# Mutational analysis of a nanobody designed against a GIY-YIG domain-containing protein

The target is a GIY-YIG domain-containing protein from Pseudonocardiaceae.

Target sequence: MSVYAYLVCDKNKRFMYLGKPVRDEDDSINRFSAGPGSNSANVELTKSLWKFLADNADGTFRVVYDHGREFDMITENYVEIGNDAIGAIDFPDYIRDWHG

Starting nanobody, numbered sequentially along the chain: QVQLVESGGGSVQAGGSLRLSCAASGTTSNFMLMGWFRQAPGKEREGVAALFVSSGTTYYADSVKGRFTVSLDNAKNTVYLQMNSLKPEDTALYYCAAFVLHEISEDGTLLILYWGQGTQVTVSA

Here is the predicted structure of the unmutated complex.
């Protein structure tokens, strides 16, 4: 079973794909994994996360899971980063002109 | 609560080197990312370098690749930025940033971004 995590900034009403939680032996979260995709996908997510932190530095962040109660409200009302659906911004477009 | 204290800034001539340090203190063992941003007067803040703690993966802005190296001493919760071949364009206030994972029991996980106060780097021609 896969559970996908999203990083949410409520102040700016933006959220982005973060990956699947990877847990240590003590059940604490070690990292988030985007899976075994290509190197370019991992670079895009990493660069997008770095940009997302810069863009939303004046806000706070929380993790929301795709099976959580509030996920539908967020997907309906916030702008998604890292999805190619209508109304979202995919990673390549998000980072296109950002150099660091 | 995490506090970040930068040090190592200063003035140097072009071509010189500086090493910035950022010590994290407070209650935490779950740093997801530590890194550096910078902001020059009249410019937007930009990301410089980041290190993802568990994987060791690093990211560098295009303008600093090959000249800057980010590293971490886990035992001291301290991230470093080694800056070589400095250029006047590197002049900025450099901020440490730490993205810290806080697990709140069964229901939640918070990722909190902490910022340092900044340390000035000035590179003269």
């Amino acid at each position: 079973m896969s559970v996908y995590a999203y990083l949410v900034c409520d102040k700016n009403k933006r959220f982005m794909y973060l990956g699947k939680p990877v847990r240590d032996e003590d059940d604490s979260i070690n990292r988030f994994s985007a899976g075994p995709g290509s190197n370019s996908a991992n670079v895009e997510l990493t660069k997008s996360l770095w940009k997302f932190l810069a863009d939303n530095a004046d806000g706070t962040f929380r993790v929301v899971y795709d099976h959580g109660r509030e996920f539908d409200m967020i997907t309906e009302n916030y702008v998604e980063i890292g999805n190619d659906a209508i109304g979202a911004i995919d990673f390549p477009d998000y980072i296109r002109d950002w150099h660091g | 609560q995490v506090q970040l204290v930068e040090s190592g800034g200063g003035s140097v001539q072009a071509g010189g080197s500086l090493r910035l340090s950022c010590a994290a203190s407070g209650t935490t063992s779950n740093f997801m990312l530590m890194g550096w941003f910078r902001q020059a007067p009249g410019k937007e803040r930009e990301g410089v370098a980041a290190l993802f703690v568990s994987s060791g993966t690093t990211y560098y802005a295009d303008s600093v690749k090959g000249r800057f190296t980010v590293s971490l001493d886990n035992a001291k919760n301290t991230v470093y930025l080694q800056m070589n071949s400095l250029k006047p364009e590197d002049t900025a206030l450099y901020y440490c940033a730490a993205f810290v994972l806080h697990e709140i029991s069964e229901d939640g996980t918070l990722l909190i971004l902490y910022w340092g106060q900044g340390t000035q780097v000035t590179v003269s021609a």

All structures and outcomes here are computational predictions, untested by experiment.

## 1. L110V

Leu110, in the nanobody's CDR3, rests against target Arg62. L110V appears inconsequential for predicted binding, and the starting design remains the parent sequence. The shorter valine makes no steady target contact, suggesting that the contact with Arg62 contributes little.

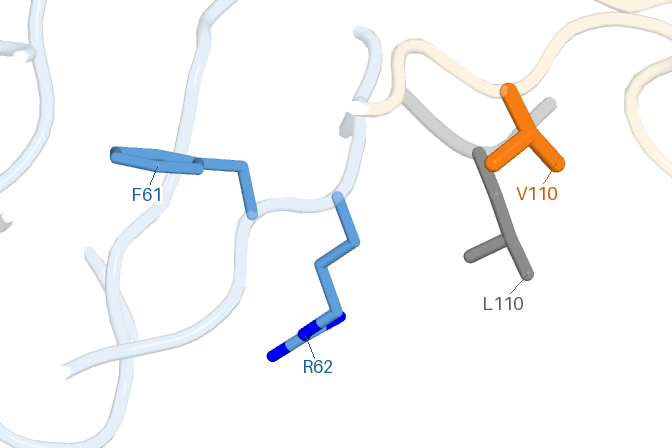
L110V near target Phe61 and Arg62, with the old side chain gray, the new one orange and target residues blue. Each close-up shows one of several predicted models, with close polar atoms joined by dashes; only those that persist from model to model count as bonds in the text.

## 2. L111M

Leu111 of CDR3 touches target Leu7 and Val63. The L111M candidate is predicted to bind more strongly than the parent sequence and replaces it. Methionine keeps both contacts and adds a backbone hydrogen bond with target Phe61. Its flexible, unbranched side chain may settle more easily against these hydrophobic strand residues.

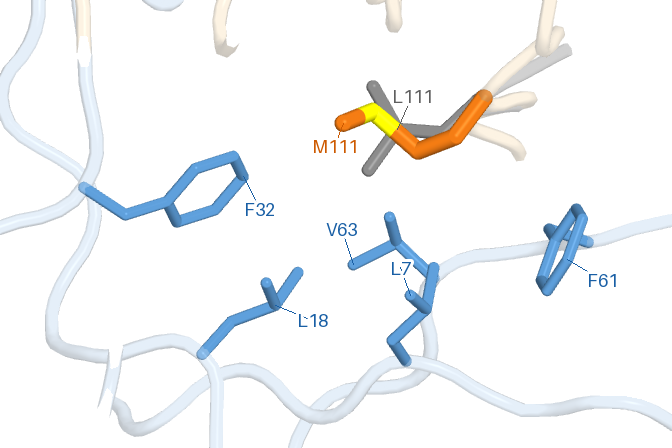
L111M with target Leu7, Phe32, Phe61 and Val63.

## 3. F52Y

Phe52, in CDR2, lies against Thr46 and Leu49 of a target helix. With F52Y, affinity is expected to increase, and the mutation is carried forward. Tyrosine retains only the Leu49 contact, while nanobody Met32 reaches target Leu18 and nanobody Thr57 reaches target Asn42. A polar group may suit this site, although the hydroxyl has no evident partner.

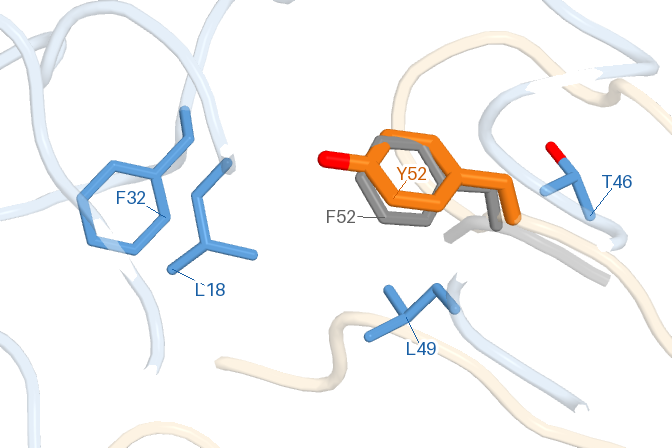
F52Y with target Thr46 and Leu49.

## 4. M32I and E103I

Met32 of CDR1 touches target Leu18, Phe32 and Leu49, while Glu103 of CDR3 contacts target Ile29 and hydrogen-bonds to its backbone. Together, M32I and E103I neither help nor hurt modelled binding and are not retained. Ile32 keeps only Phe32, and Ile103 shifts to target Asn30. A new hydrogen bond from nanobody Tyr52 to the target Leu18 backbone may offset the losses.

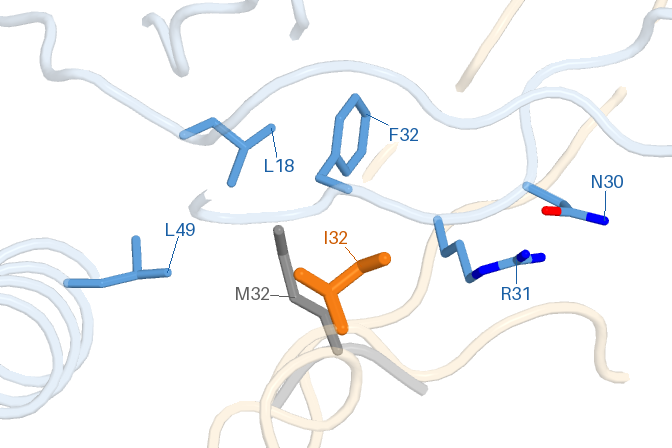
M32I with target Leu18, Phe32 and Leu49.

## 5. L113Y

Leu113 of CDR3 sits against target Leu53. The L113Y candidate looks like a step backward in the predictions and is set aside. Tyrosine touches target Ala57 instead, so its larger, more polar ring probably fits this hydrophobic site less well.

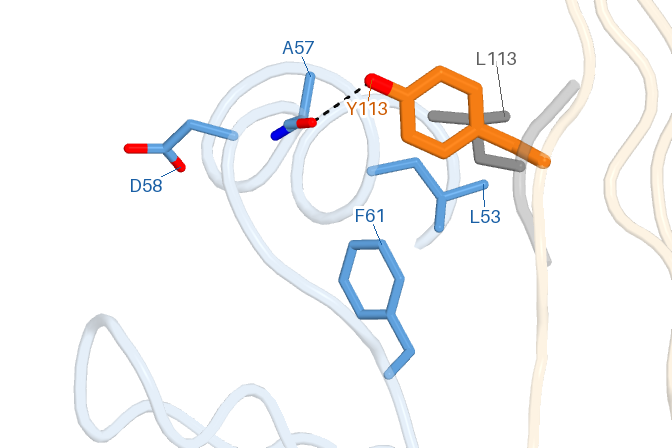
L113Y with target Leu53, Ala57 and Phe61.

## 6. Y52N

The nanobody's Tyr52 contacts target Leu49. Y52N appears to make little difference to predicted binding, and tyrosine stays. Asparagine touches target Thr46 instead. That a small amide performs comparably suggests that an aromatic ring is dispensable here.

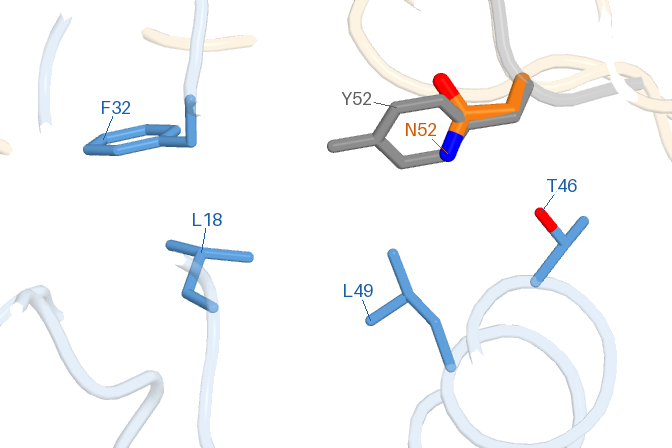
Y52N with target Thr46 and Leu49.

## 7. Y59T and F99L

Tyr59 of CDR2 touches target Lys47, Trp50 and Trp98, and Phe99 of CDR3 touches target Leu7, Leu53 and Phe61. Computed binding with Y59T and F99L is far stronger than that of the parent sequence, and both are carried forward.

Thr59 exchanges Trp98 for target Thr46, and Leu99 exchanges Leu7 for target Leu49. Nanobody Tyr52 and Thr57 also reach Thr46, and framework Asp62 forms a backbone hydrogen bond with target His99. Smaller side chains may let the nanobody sit more snugly against the helix, but neither mutation can be credited alone.

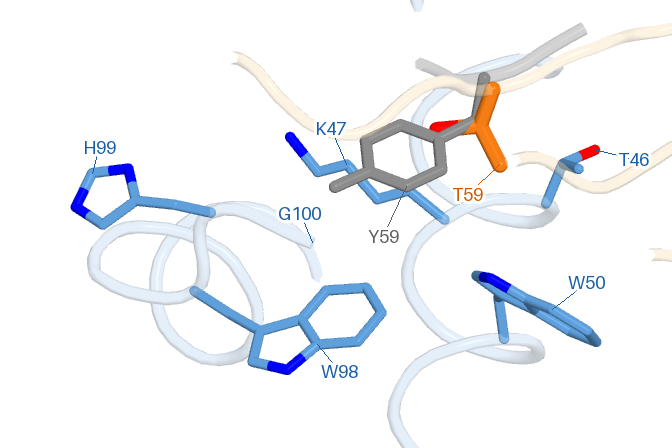
Y59T with target Thr46, Lys47, Trp50 and Trp98.

## 8. L33Y

Leu33 of CDR1 lies against target Leu49 and Trp50. With L33Y, affinity is expected to decrease, so leucine stays. Tyrosine trades Trp50 for target Thr46, while nanobody Tyr52 and Thr57 both lose Thr46. The ring probably disturbs the packing of CDR2 against the helix.

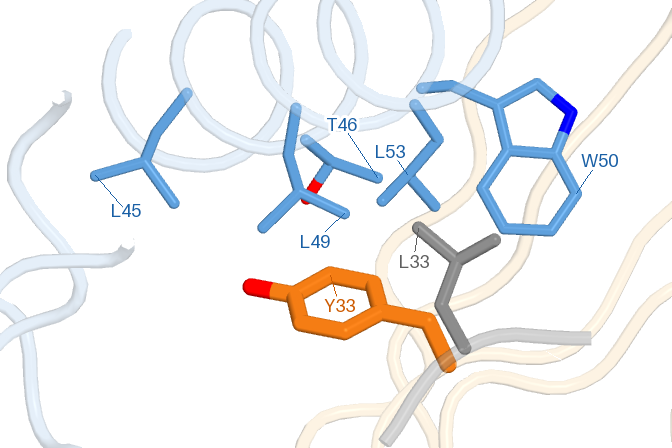
L33Y with target Thr46, Leu49 and Trp50.

## 9. N30R

Asn30 of CDR1 hydrogen-bonds to the backbone of target Ile29 and Asn30. N30R neither helps nor hurts predicted binding and is not adopted. Arginine keeps the bond to Ile29 and adds a salt bridge with target Asp24. Such ion pairs often yield little, since both charges must give up favorable contact with water.

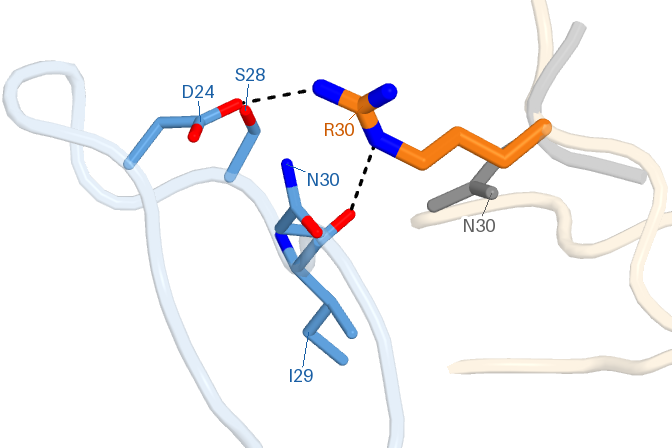
N30R with target Asp24, Ile29 and Asn30.

## 10. T59F and M111L

The nanobody's Thr59 touches target Thr46, Lys47 and Trp50. Its Met111 contacts target Leu7, Phe32 and Val63 and forms a backbone hydrogen bond with target Phe61. The candidate carrying T59F and M111L looks like a setback for modelled binding and is discarded. Phe59 gains target Trp98 and Gly100 but loses Thr46, and Leu111 loses Phe32 and the hydrogen bond. Either change could be responsible.

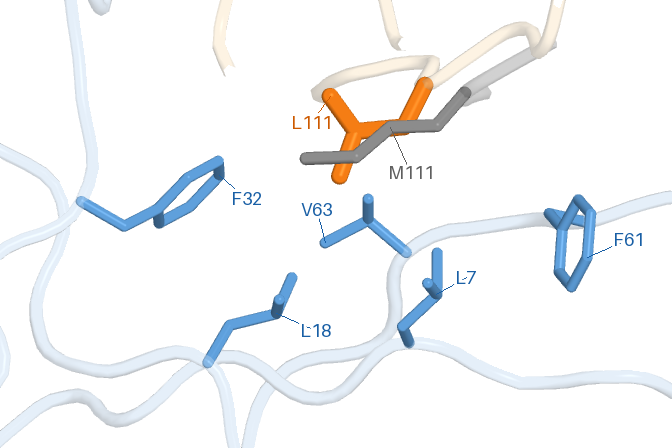
M111L with target Leu7, Phe32, Phe61 and Val63.

## 11. L33F and L101F

Leu33 of CDR1 contacts target Leu49 and Trp50, and Leu101 of CDR3 contacts target Ile29 and Phe32. Together, L33F and L101F appear severely detrimental to predicted binding, and neither is kept. Phe33 adds target Leu53 and Phe101 adds target Asn30 and Arg31, but nanobody Leu99 loses target Leu49 and Phe61. One or both rings may crowd out better-fitting neighbors.

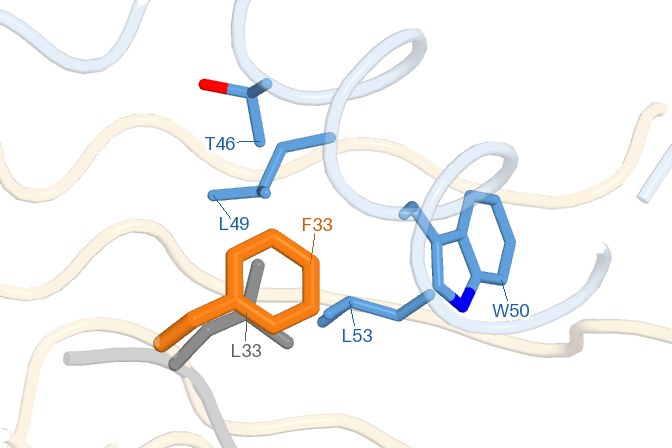
L33F with target Leu49, Trp50 and Leu53.

## 12. L113Y

In the current parent sequence, Leu113 touches target Leu53 and Gly59, with a backbone hydrogen bond to the latter. The L113Y candidate is computed to bind far more weakly, so leucine remains. Tyrosine preserves these interactions and adds target Ala57, while nanobody Thr59 loses target Thr46. The contacts hardly explain so large a decline, though a poor fit of the ring would account for both tyrosine results.

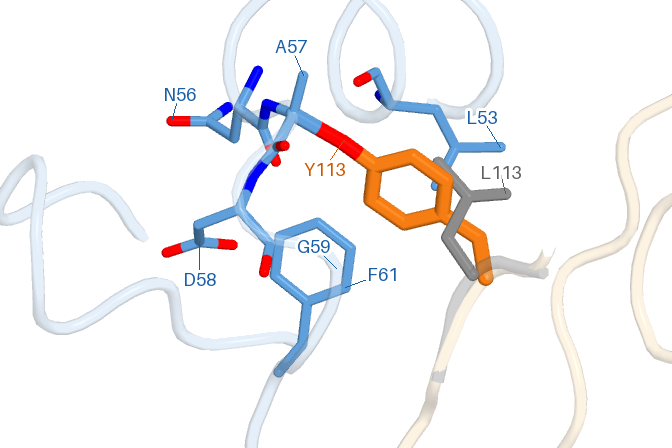
L113Y with target Leu53, Ala57 and Gly59.

## 13. A50W

Ala50 of CDR2 faces target Trp50. With A50W, affinity is expected to fall sharply, and alanine is retained. The new tryptophan adds target Lys47 and Trp98 and a hydrogen bond to the target Thr46 backbone. However, nanobody Tyr52 loses target Leu49, and nanobody Thr57 loses target Asn42 and Thr46. The indole probably wedges CDR2 away from the helix.

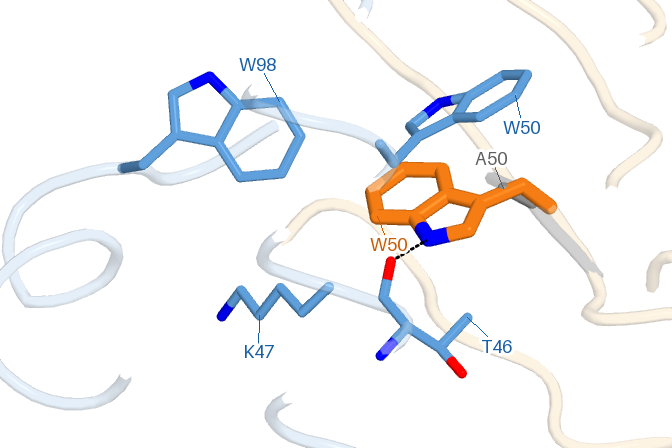
A50W with target Thr46, Lys47, Trp50 and Trp98.

## 14. S54G and L110F

Ser54 of CDR2 touches target Arg31, and Leu110 of CDR3 touches target Arg62. The combination of S54G and L110F neither helps nor hurts computed binding, and the parent sequence stands. Gly54 only grazes Arg31, and Phe110 merely brushes target Phe61, Arg62 and Val63. Both positions seem peripheral.

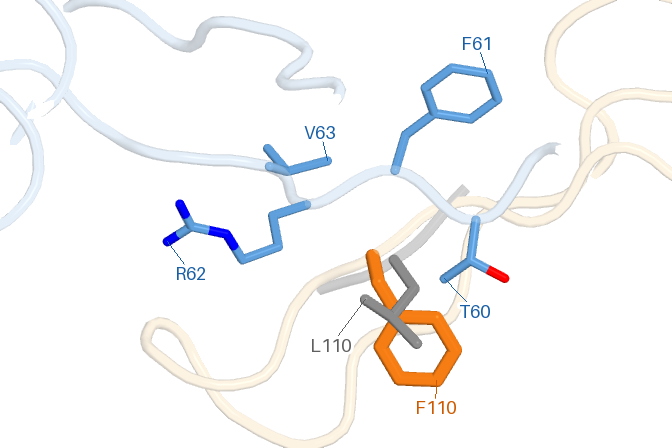
L110F with target Phe61, Arg62 and Val63.

## 15. Y52W

The nanobody's Tyr52 now rests against target Thr46 and Leu49. Y52W looks like a step backward for predicted binding and is not kept. Tryptophan retains both contacts and hydrogen-bonds to Thr46, but nanobody Thr57 loses target Asn42, Val43 and Thr46. A site that accepts asparagine and tyrosine may lack room for an indole.

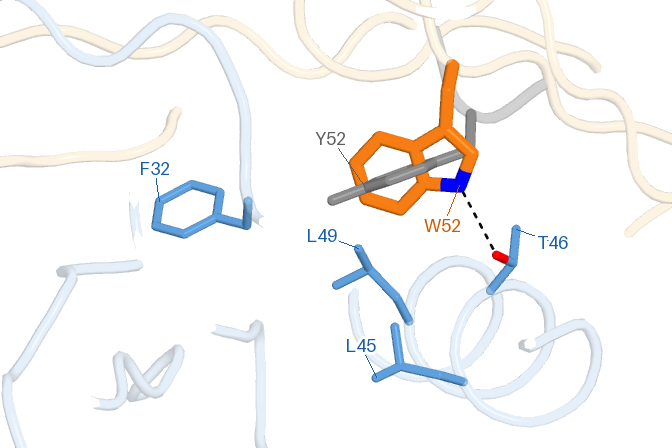
Y52W with target Thr46 and Leu49.

## 16. N30F and L101M

The nanobody's Asn30 hydrogen-bonds to the backbone of target Ile29 and Asn30, and its Leu101 touches target Ile29 and Phe32. Together, N30F and L101M appear detrimental to modelled binding and are dropped. Met101 keeps the leucine's contacts, whereas Phe30 lies against target Asn30 and Arg31 without hydrogen bonding. Losing that polar anchor is a plausible cause, though the two mutations are not separated.

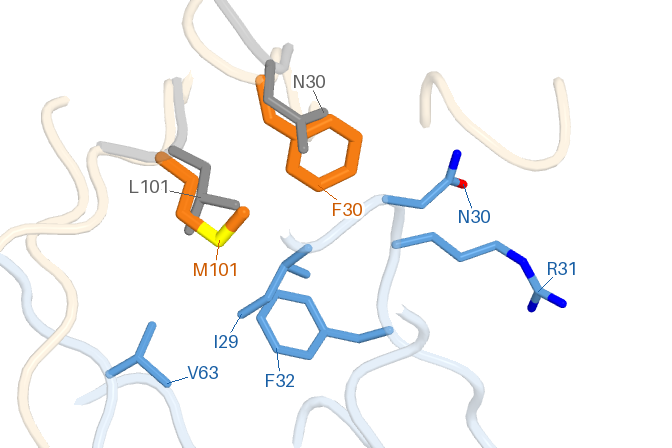
N30F and L101M with target Ile29, Asn30, Arg31 and Phe32.

## 17. L33V

Leu33 of CDR1 sits against target Leu49 and Trp50. Predicted binding of the L33V candidate is weaker than that of the parent sequence, which is retained. Valine keeps both partners, but nanobody Thr59 loses Trp50 and nanobody Leu99 loses Leu49. Since larger and smaller residues both fare worse, leucine's particular shape probably supports the surrounding packing.

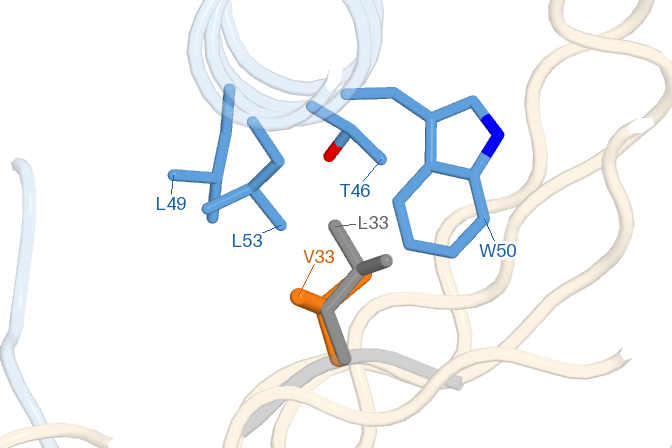
L33V with target Leu49 and Trp50.

## 18. M111L

Met111 of CDR3 touches target Leu7, Phe32 and Val63, with a backbone hydrogen bond to target Phe61. With M111L alone, affinity is expected to drop steeply, so methionine stays. Leucine keeps the hydrogen bond but loses Phe32, and nanobody Leu99 loses Phe61. Methionine's advantage therefore probably lies in side-chain fit. This mutation could also account for the decline in candidate 10, leaving no evidence against T59F itself.

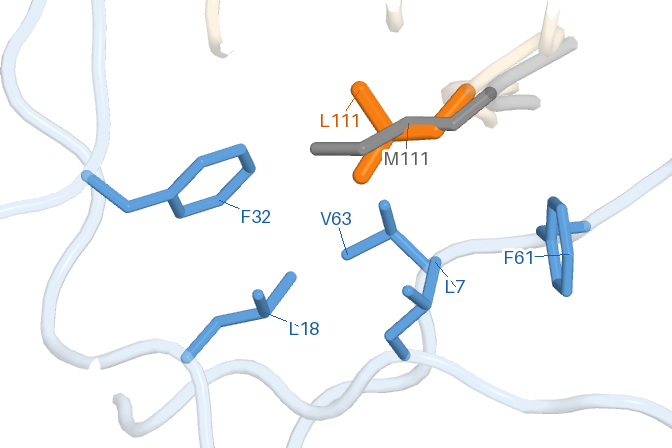
M111L with target Leu7, Phe32, Phe61 and Val63.

## The resulting design and the target's preferences

The best design is candidate 7, which carries F52Y, Y59T, F99L and L111M. It is predicted to bind far better than the starting nanobody, with a confidently modelled interface.

Final sequence: QVQLVESGGGSVQAGGSLRLSCAASGTTSNFMLMGWFRQAPGKEREGVAALYVSSGTTTYADSVKGRFTVSLDNAKNTVYLQMNSLKPEDTALYYCAALVLHEISEDGTLMILYWGQGTQVTVSA

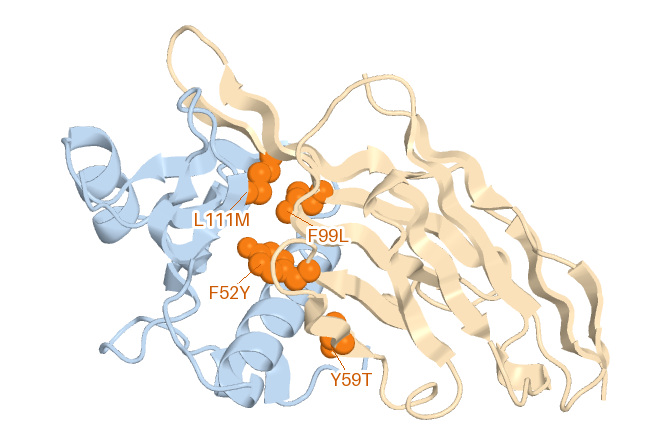
The final complex, with the target pale blue, the nanobody pale orange and side chains that differ from the start as orange spheres.

The predictions favor compact side chains against the target helix bearing Thr46, Leu49, Trp50 and Leu53. On the nanobody, these are leucine at 33 and 113, alanine at 50, and the jointly introduced Thr59 and Leu99. Position 52 accepts tyrosine or asparagine, and position 111 prefers methionine to leucine against target Leu7, Phe32 and Val63.

Around this core, a hydrogen-bonding side chain at nanobody position 30 seems worth keeping, as do the backbone bonds to target Gly59, Phe61 and Val63. Position 110, and possibly 54, tolerates change.

The predictions chiefly disfavor added bulk: aromatic rings at 33, tryptophan at 50 or 52, and tyrosine at 113. Shortening Leu33 to valine is also unfavorable. On this target, a side chain's new contacts seem to matter less than whether its neighbors keep theirs.